The target is a DUF6673 domain-containing protein from Oscillospiraceae. Its binding site is a mostly helical surface, where leucines and aromatic side chains lie among polar and charged groups.

Target sequence: MRINGVELPLDLYDLETAGRVQKALCNLSQELGALERKDVDWCESLREQMGAICRFFDTAFGKGTARRLFGRRQNLRSGYDAVNEFFRAFYEIRSRPDML

The starting design is a helical minibinder of 94 residues: SDSELQELKELVDIIQVKLFGLKQEVNEDEEVRERIDELKEEVDKALDEVEALREKAEKGQITEEDEEEIRELREKLERILEEILELEEELKRQ

In silico complex, binder last:
């Protein structure tokens, strides 16, 4: 798949790739859940959310992926857009039955 | 059924991330905030059920009744995701 002009290969038939993605997804969900239970100020919340998104892409696709996707300018809207684009592709692969 | 339960867990994770993101975007719209909170409660409940079923699957104790529950959980989570996508579209129009 391509996100922000970066090619991100997503081969879920490869067990190592599937394992990394599953771990990354679980981690992202847990990090955001933990953040929801914290009482942090607005700026710290934005920073922690963007950090969780960056770790998601680095865990799923390898170190340096988030830097390639977002560069040094971290925009939380761009972060969630990338995550949602990933979710669309991932869900389509995992949830569709093999009709053949 | 281990594969099906893993898929349900992945769907729960996706939904939880999306609900967190939606809650950050919703400002003073009380009606939408209440709906998001209701969906979060439904998803939390579904997660508990998925985790219980995963433990049964690890022990080889999945019954036919459990397989029906797995199917029902998938339908429920898919309906929740559809509603989340509708909420996301609604917020874009604002």
């Amino acid at each position: 798949m391509r996100i922000n002009g970066v090619e991100l290969p997503l081969d879920l038939y490869d067990l190592e790739t599937a394992g990394r993605v599953q771990k990354a997804l679980c981690n992202l969900s847990q990090e955001l859940g933990a953040l929801e239970r914290k009482d942090v100020d607005w700026c710290e919340s934005l920073r922690e959310q963007m950090g969780a998104i960056c770790r998601f892409f680095d865990t799923a696709f390898g170190k340096g992926t988030a830097r390639r996707l977002f560069g040094r300018r971290q925009n939380l809207r761009s972060g969630y857009d990338a995550v949602n684009e990933f979710f669309r592709a991932f869900y389509e692969i995992r949830s569709r039955p093999d009709m053949l | 059924s281990d594969s099906e339960l893993q898929e349900l867990k992945e769907l729960v994770d996706i939904i939880q991330v999306k609900l967190f993101g939606l809650k950050q975007e919703v400002n003073e719209d009380e009606e939408v905030r209440e709906r998001i909170d209701e969906l979060k409660e439904e998803v939390d409940k579904a997660l508990d059920e998925v985790e219980a079923l995963r433990e049964k699957a690890e022990k080889g104790q999945i019954t036919e009744e459990d397989e029906e529950e797995i199917r029902e959980l998938r339908e429920k989570l898919e309906r929740i995701l559809e509603e989340i996508l509708e909420l996301e579209e609604e917020l874009k129009r604002q």

The binder meets the target mainly through its first helix. Binder residues L11, I14, V17 and F20 lie against target side chains that include L25, L32, F87 and Y91, while binder residues E10, Q16, K18 and E25 make hydrogen bonds or salt bridges. The second helix contributes K40 and the third L81.

All structures and effects described here are predictions from a model, untested by experiment. Each step alters the running best, initially the starting design, and is compared with it.

Step 1 combines D13N, K40I and E78A, and the modelled interaction gets weaker. Asparagine at binder position 13 keeps the packing on target L25 and S29, and E78 had only grazed target Y91. Isoleucine at 40, however, cannot replace the lysine's salt bridge to target E36, and the acidic binder residue D37 now lies near that glutamate. Poorer charge pairing is a plausible cause, although the substitutions cannot be separated.

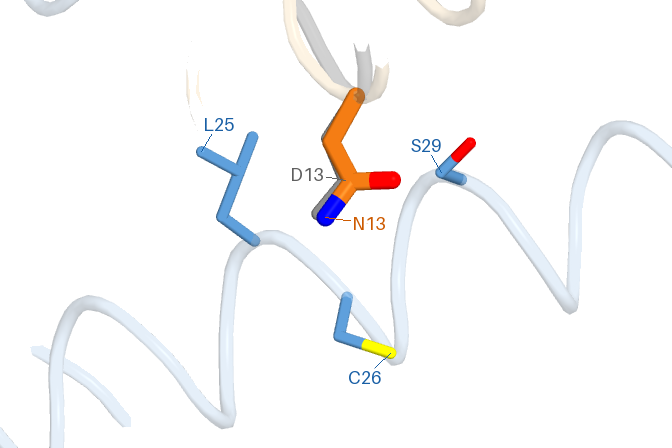
D13N is shown with the old side chain in gray, the new one in orange, and target L25, C26 and S29 in blue. Here and below, any dashes link polar atoms that lie close in one sampled model; some don't hold up in repeat predictions, and the text doesn't count them.

Step 2, with L5V, D13A and D29S, is predicted to be strongly deleterious. Binder positions 5 and 29 make no lasting contact with the target before or after. Alanine at 13 still touches target L25 but no longer reaches S29, and binder I14 loses its contact with L25. These modest changes do not fully explain so large an effect.

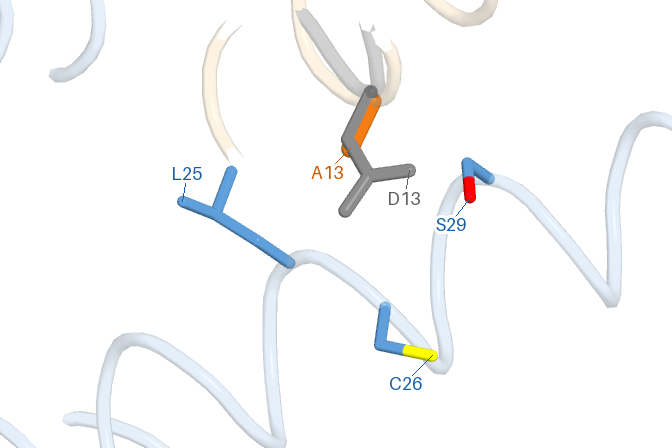
D13A is shown beside target L25, C26 and S29.

In step 3, the single substitution K18W is computed to be highly unfavorable. The lysine, on the first helix, hydrogen bonds to target N84 and rests on F87. Tryptophan keeps both interactions and also reaches target R88, while binder E88 gains polar contacts with target N84 and R88. Elsewhere, binder E10 parts from target F90 and binder F20 from target L35. The bulky ring may shift the seating of the helix, so that new local contacts come at a wider cost.

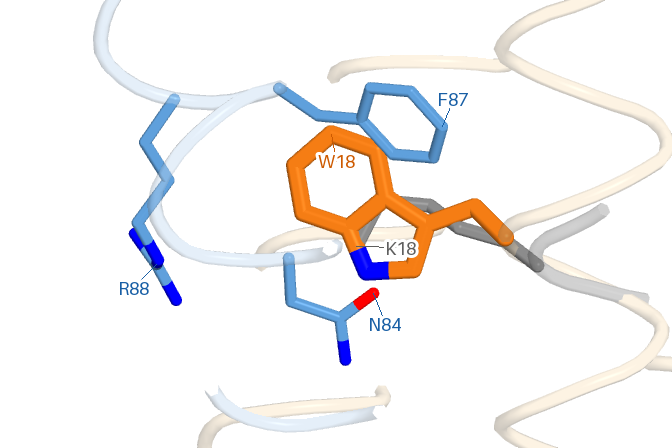
K18W is shown with target N84, F87 and R88.

Step 4 introduces E10P, I14R and E25D, and the modelled interaction gets much weaker. Binder E10 had hydrogen bonded to target Q22, formed a salt bridge with R94 and lain against L25 and F90. Proline keeps only glancing contacts and, lacking a backbone NH, tends to disturb helices. Arginine at 14 puts a charge against target F87 and Y91, giving up the isoleucine's contacts with L25 and F90. Aspartate at 25 preserves the salt bridge to target R77, so the other two substitutions are the likelier causes.

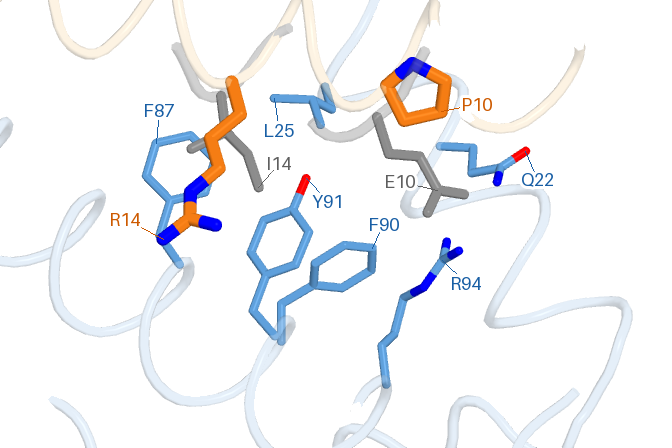
I14R and E10P are shown with target Q22, L25, F87, F90, Y91 and R94.

Step 5 tests V17N alone, which is predicted to be strongly deleterious. The valine sits mid-helix among target L28, S29, L32 and F87. Asparagine gains a hydrogen bond to the backbone of S29 but loses touch with L32. An amide must shed water to enter such a nonpolar pocket, and the new bond probably fails to repay that cost.

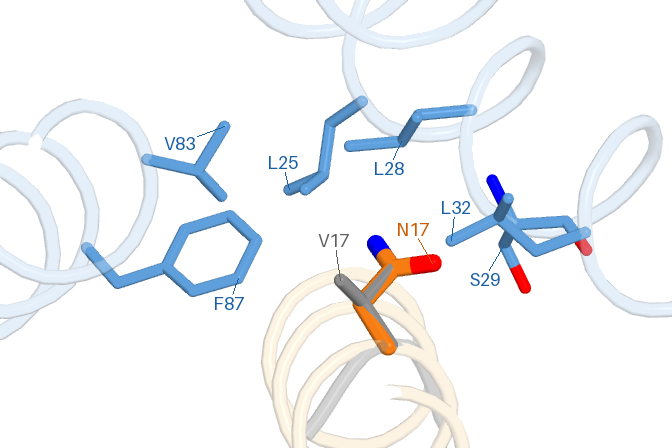
V17N is shown among target L25, L28, S29, L32, V83 and F87.

With G21M in step 6, the modelled interaction gets stronger. Glycine, one helical turn beyond binder V17, has no side chain and scarcely meets target Y80. Methionine reaches both Y80 and V83, and binder Q24 and E25 also settle against Y80, although binder I14 and F20 lose contact with target L25 and L35, respectively. The gain likely comes from covering unused hydrophobic surface, perhaps helped by methionine's greater preference for helices. G21M is carried forward in the new running best.

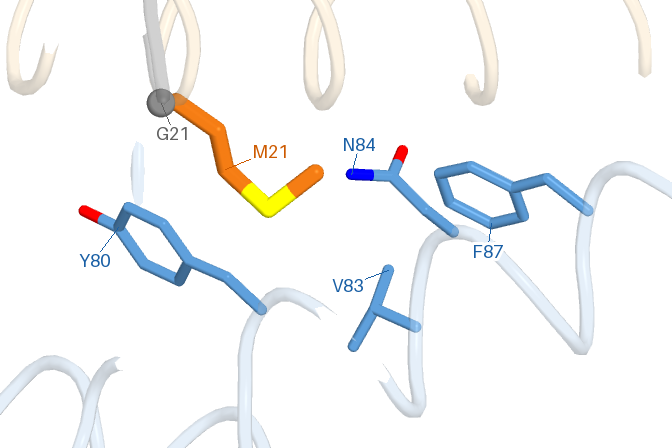
G21M is shown with target Y80, V83, N84 and F87.

Step 7, L11F, is predicted to be neutral. Leucine and phenylalanine both lie against target Y91, and the larger ring finds no additional partner. The running best keeps its leucine.

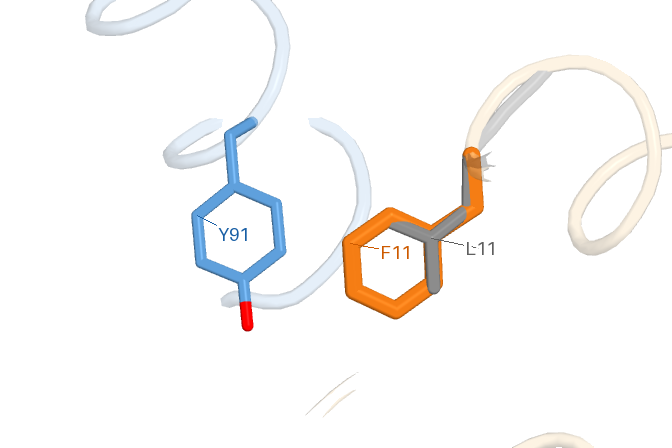
L11F is shown next to target Y91.

Step 8 brings together D13T, K18D and L85E, a set computed to be highly unfavorable. Threonine at 13 retains target L25 but loses S29 and a hydrogen bond to the backbone of C26. Aspartate at 18, shorter than lysine and opposite in charge, still touches target F87 but no longer bonds to N84. Glutamate at 85 gives up only a faint contact with target L100. The lost hydrogen bonds may matter, but no single substitution can be blamed.

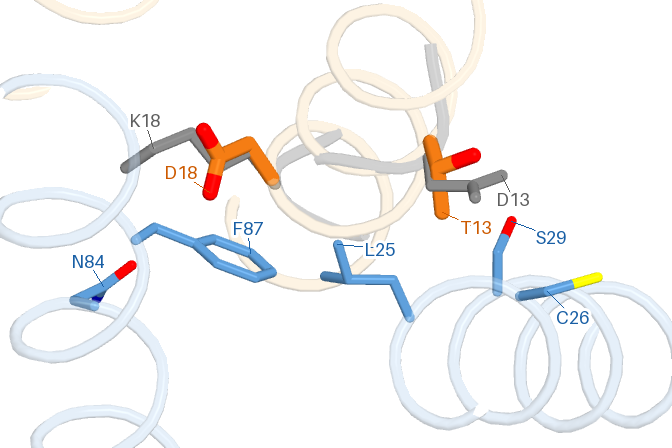
D13T and K18D are shown with target L25, C26, S29, N84 and F87.

After D2Y, E10H and I14F in step 9, the modelled interaction is much weaker. Binder position 2 stays clear of the target. Histidine at 10 keeps the hydrogen bond to target Q22 but loses the R94 salt bridge and the packing on L25 and F90. Phenylalanine at 14 touches target F87 but not F90, and binder Q6 and L11 lose their contacts too. The two rings may fit poorly enough to lift this stretch of helix away.

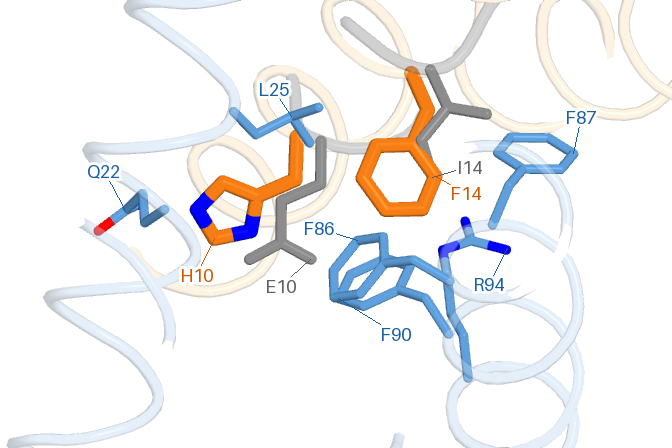
E10H and I14F are shown with target Q22, L25, F87, F90 and R94.

Step 10 makes K9A, F20I and L81S, which together are predicted to be deleterious. Binder K9 had only brushed target C26. Isoleucine at 20 keeps target L32 but falls short of E36 and Q49, while serine at 81 withdraws the third helix's hydrophobic contact with target Y91. The hydrogen bond from binder K18 to target N84 also disappears. Any of these losses could contribute.

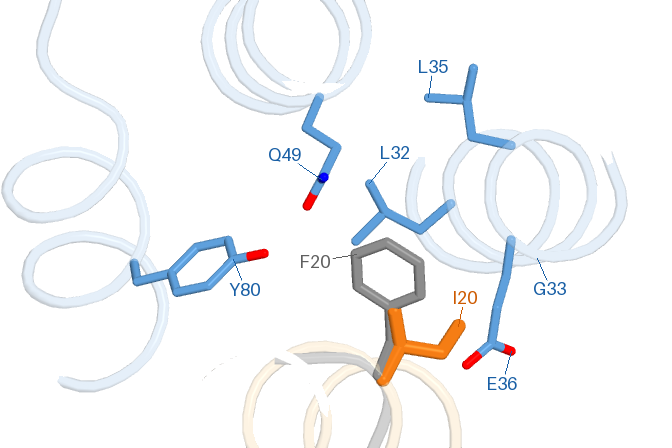
F20I is shown with target L32, L35, E36, Q49 and Y80.

In step 11, E78D leaves the modelled interaction essentially unchanged. The shorter acid on the third helix trades packing on target M99 for a hydrogen bond to Y91, and binder E7 comes to rest on target R94. The exchange appears to be even, and it is not kept.

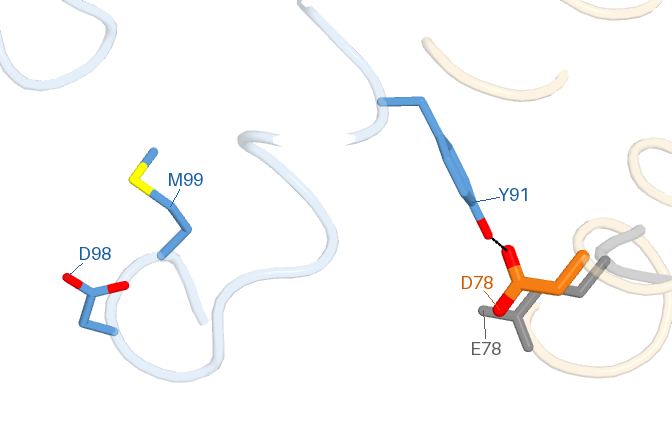
E78D is shown with target Y91, D98 and M99.

Q6E, in step 12, is computed to be neutral. The glutamine, early in the first helix, lies against target Q22, whereas glutamate only skims it. That contact evidently contributes little, and the running best stays as it is.

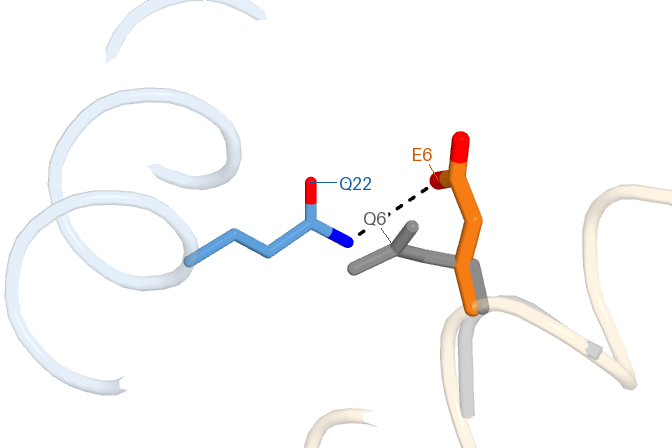
Q6E is shown beside target Q22.

Step 13 makes D2N, with no appreciable change in the modelled interaction. Neither side chain has a steady partner on the target, which fits the indifference to losing a charge at this end of the binder.

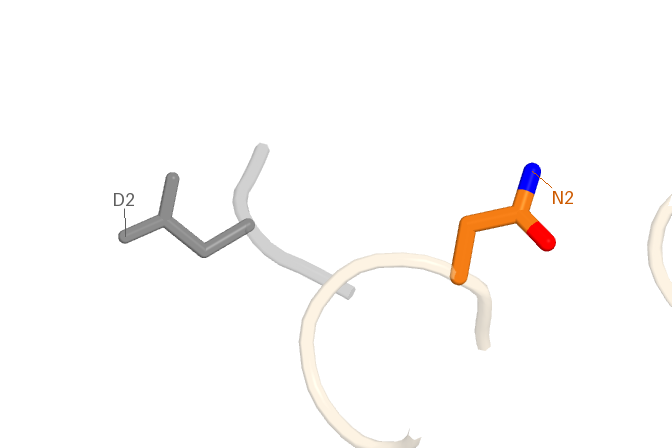
D2N is shown with the old binder laid onto the new pose and no target residue near enough to draw.

Step 14 combines Q6E, E7Y and L85V, and the result is predicted to be beneficial. Binder E7 had hardly touched target R94, but tyrosine lies against R94, S95 and L100, near the target's C terminus. Binder S3 now hydrogen bonds through its backbone to target R94 and also bonds to the backbone of M99, while binder R74 meets target L100. Glutamate at 6 makes only light contacts, and valine at 85 no steady ones. Since Q6E alone is neutral, the broad tyrosine ring is the likeliest source of the gain, though it is not tested in isolation. All three substitutions join G21M in the running best.

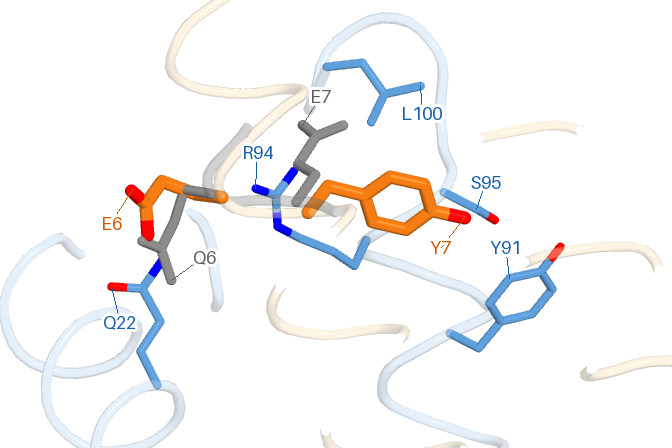
E7Y and Q6E are shown with target Q22, Y91, R94, S95 and L100.

Step 15, F20V, is predicted to be neutral and is not retained. Valine keeps the contact with target L32 and gives up E36 and Q49, just as isoleucine does in step 10. The ring's extra reach thus seems dispensable, which suggests that the earlier decline owes more to the accompanying substitutions, perhaps L81S.

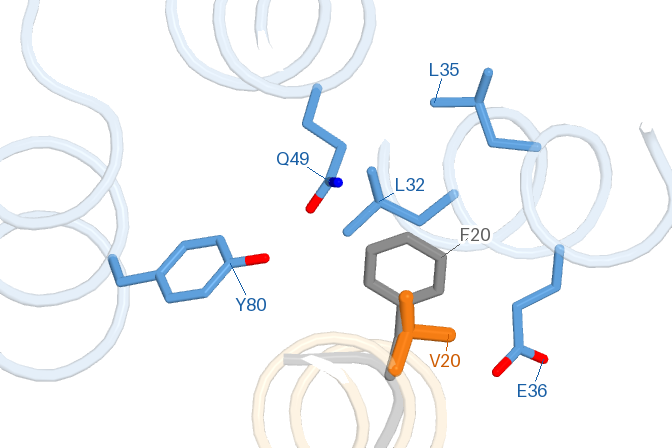
F20V is shown with target L32, L35, E36, Q49 and Y80.

With S3R, Q24R and R74E in step 16, the modelled interaction stays about the same. Arginine at 3 preserves the backbone hydrogen bond to target R94, which needs no particular binder side chain. It loses the bond to M99 but picks up target L100 as binder position 74 largely lets go of it, so the changes may offset each other. Position 24 remains at the fringe of the interface. None of these substitutions is carried forward.

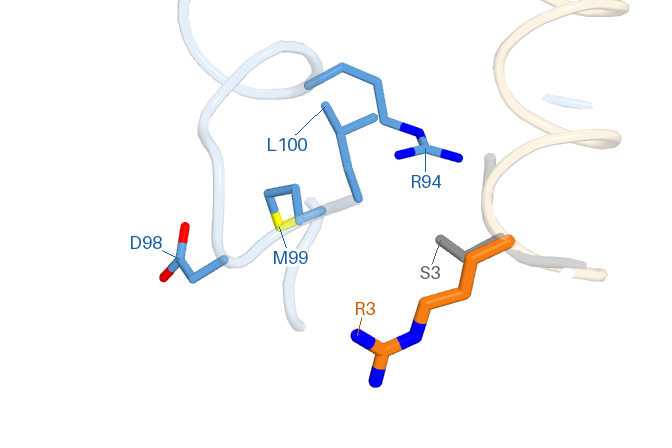
S3R is shown with target R94, D98, M99 and L100.

Step 17, comprising D13V, E25M and E78Y, is computed to be unfavorable. Valine at 13 keeps target L25 and exchanges S29 for C26. Methionine at 25 still lies on target Y80 but, being uncharged, forfeits the salt bridge to R77. Tyrosine at 78 meets target Y91 while binder L81 leaves it, and binder E10 and R74 lose target L25 and L100, respectively. The missing charge pair is one reasonable explanation among several.

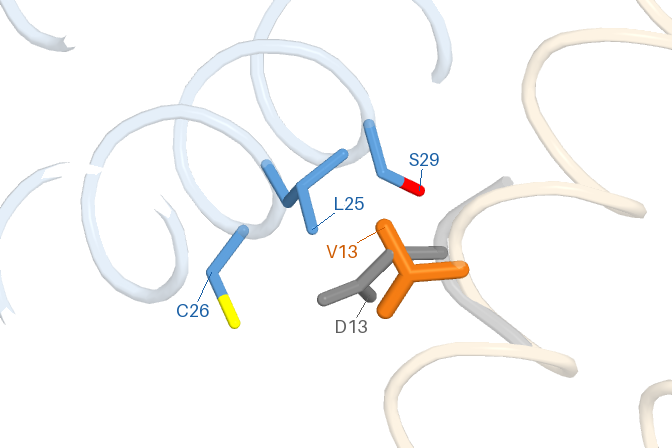
D13V is shown beside target L25, C26 and S29.

Step 18 introduces Y7K, E10H and E88Y, and the modelled interaction gets much weaker. Lysine at 7 touches target R94 but not S95 or L100, and the contacts made by binder S3 and R74 vanish as well. Histidine at 10 keeps target Q22, L25 and F90 this time, yet again lacks the salt bridge to R94. Tyrosine at 88 finds no steady partner. The losses center on the target's C-terminal segment and may stem from both positions 7 and 10.

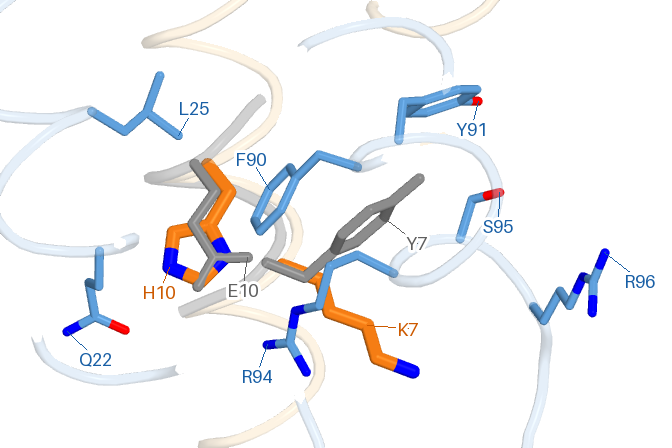
E10H and Y7K are shown with target Q22, L25, F90, Y91, R94 and S95.

In step 19, E10W, D13E and E78Y are together predicted to be strongly deleterious. Tryptophan at 10 lies against target V21, Q22 and F90 but makes neither the hydrogen bond to Q22 nor the salt bridge to R94. Binder S3 loses its hydrogen bonds, and binder Y7 trades target S95 for F90. Glutamate at 13 adds target C26 to the existing contacts, and tyrosine at 78 merely grazes target R94. Extra packing apparently does not make up for the lost polar interactions.

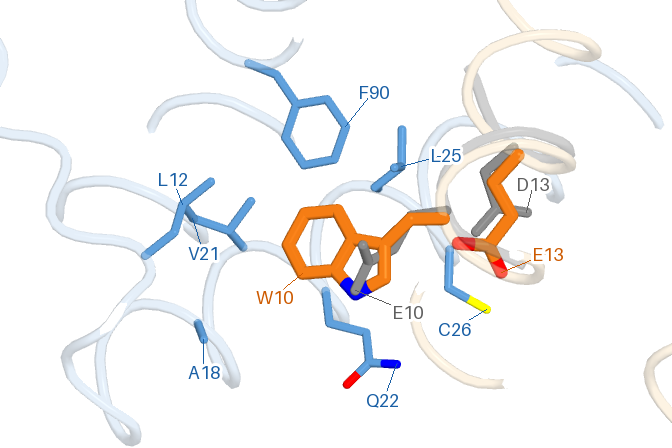
E10W and D13E are shown with target V21, Q22, L25, C26 and F90.

The best design overall is the one from step 14, which carries Q6E, E7Y, G21M and L85V. Its interface is modelled with confidence, and it is predicted to bind better than the starting design.

Final sequence: SDSELEYLKELVDIIQVKLFMLKQEVNEDEEVRERIDELKEEVDKALDEVEALREKAEKGQITEEDEEEIRELREKLERILEEIVELEEELKRQ

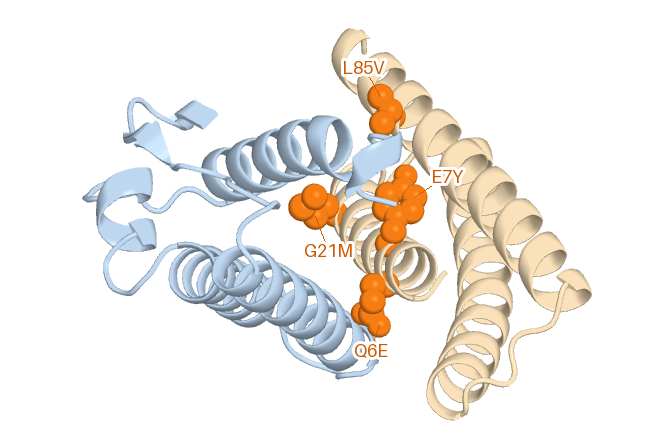
The final complex is shown with the target in pale blue, the binder in pale orange, and the side chains changed by Q6E, E7Y, G21M and L85V as orange spheres.

The predictions favor a binder helix that covers this target's hydrophobic surface with well-fitted nonpolar side chains. The clearest evidence, from single substitutions, supports valine over a polar amide at binder position 17, among target L28, L32 and F87, and methionine over glycine at 21, against target Y80 and V83. At 18, a slender lysine bonded to target N84 is much preferred to tryptophan. Combined substitutions suggest an aromatic residue at 7 for the target's C-terminal segment, isoleucine at 14 against target F87 and F90, and leucine at 81 against target Y91.

Around that core, the predictions favor complementary charges: glutamate at binder position 10 for target R94 and Q22, an acid at 25 for target R77, and lysine at 40 for target E36. Every design that replaces binder E10 fares far worse, and every one that replaces D13 also declines, although other substitutions are always present. Binder positions 2, 6, 11, 20 and 78 each tolerate a modest change. The things to avoid are polar groups in the hydrophobic center, proline within the binding helix, bulky rings at 10, 14 or 18, and extra packing gained at the expense of a salt bridge.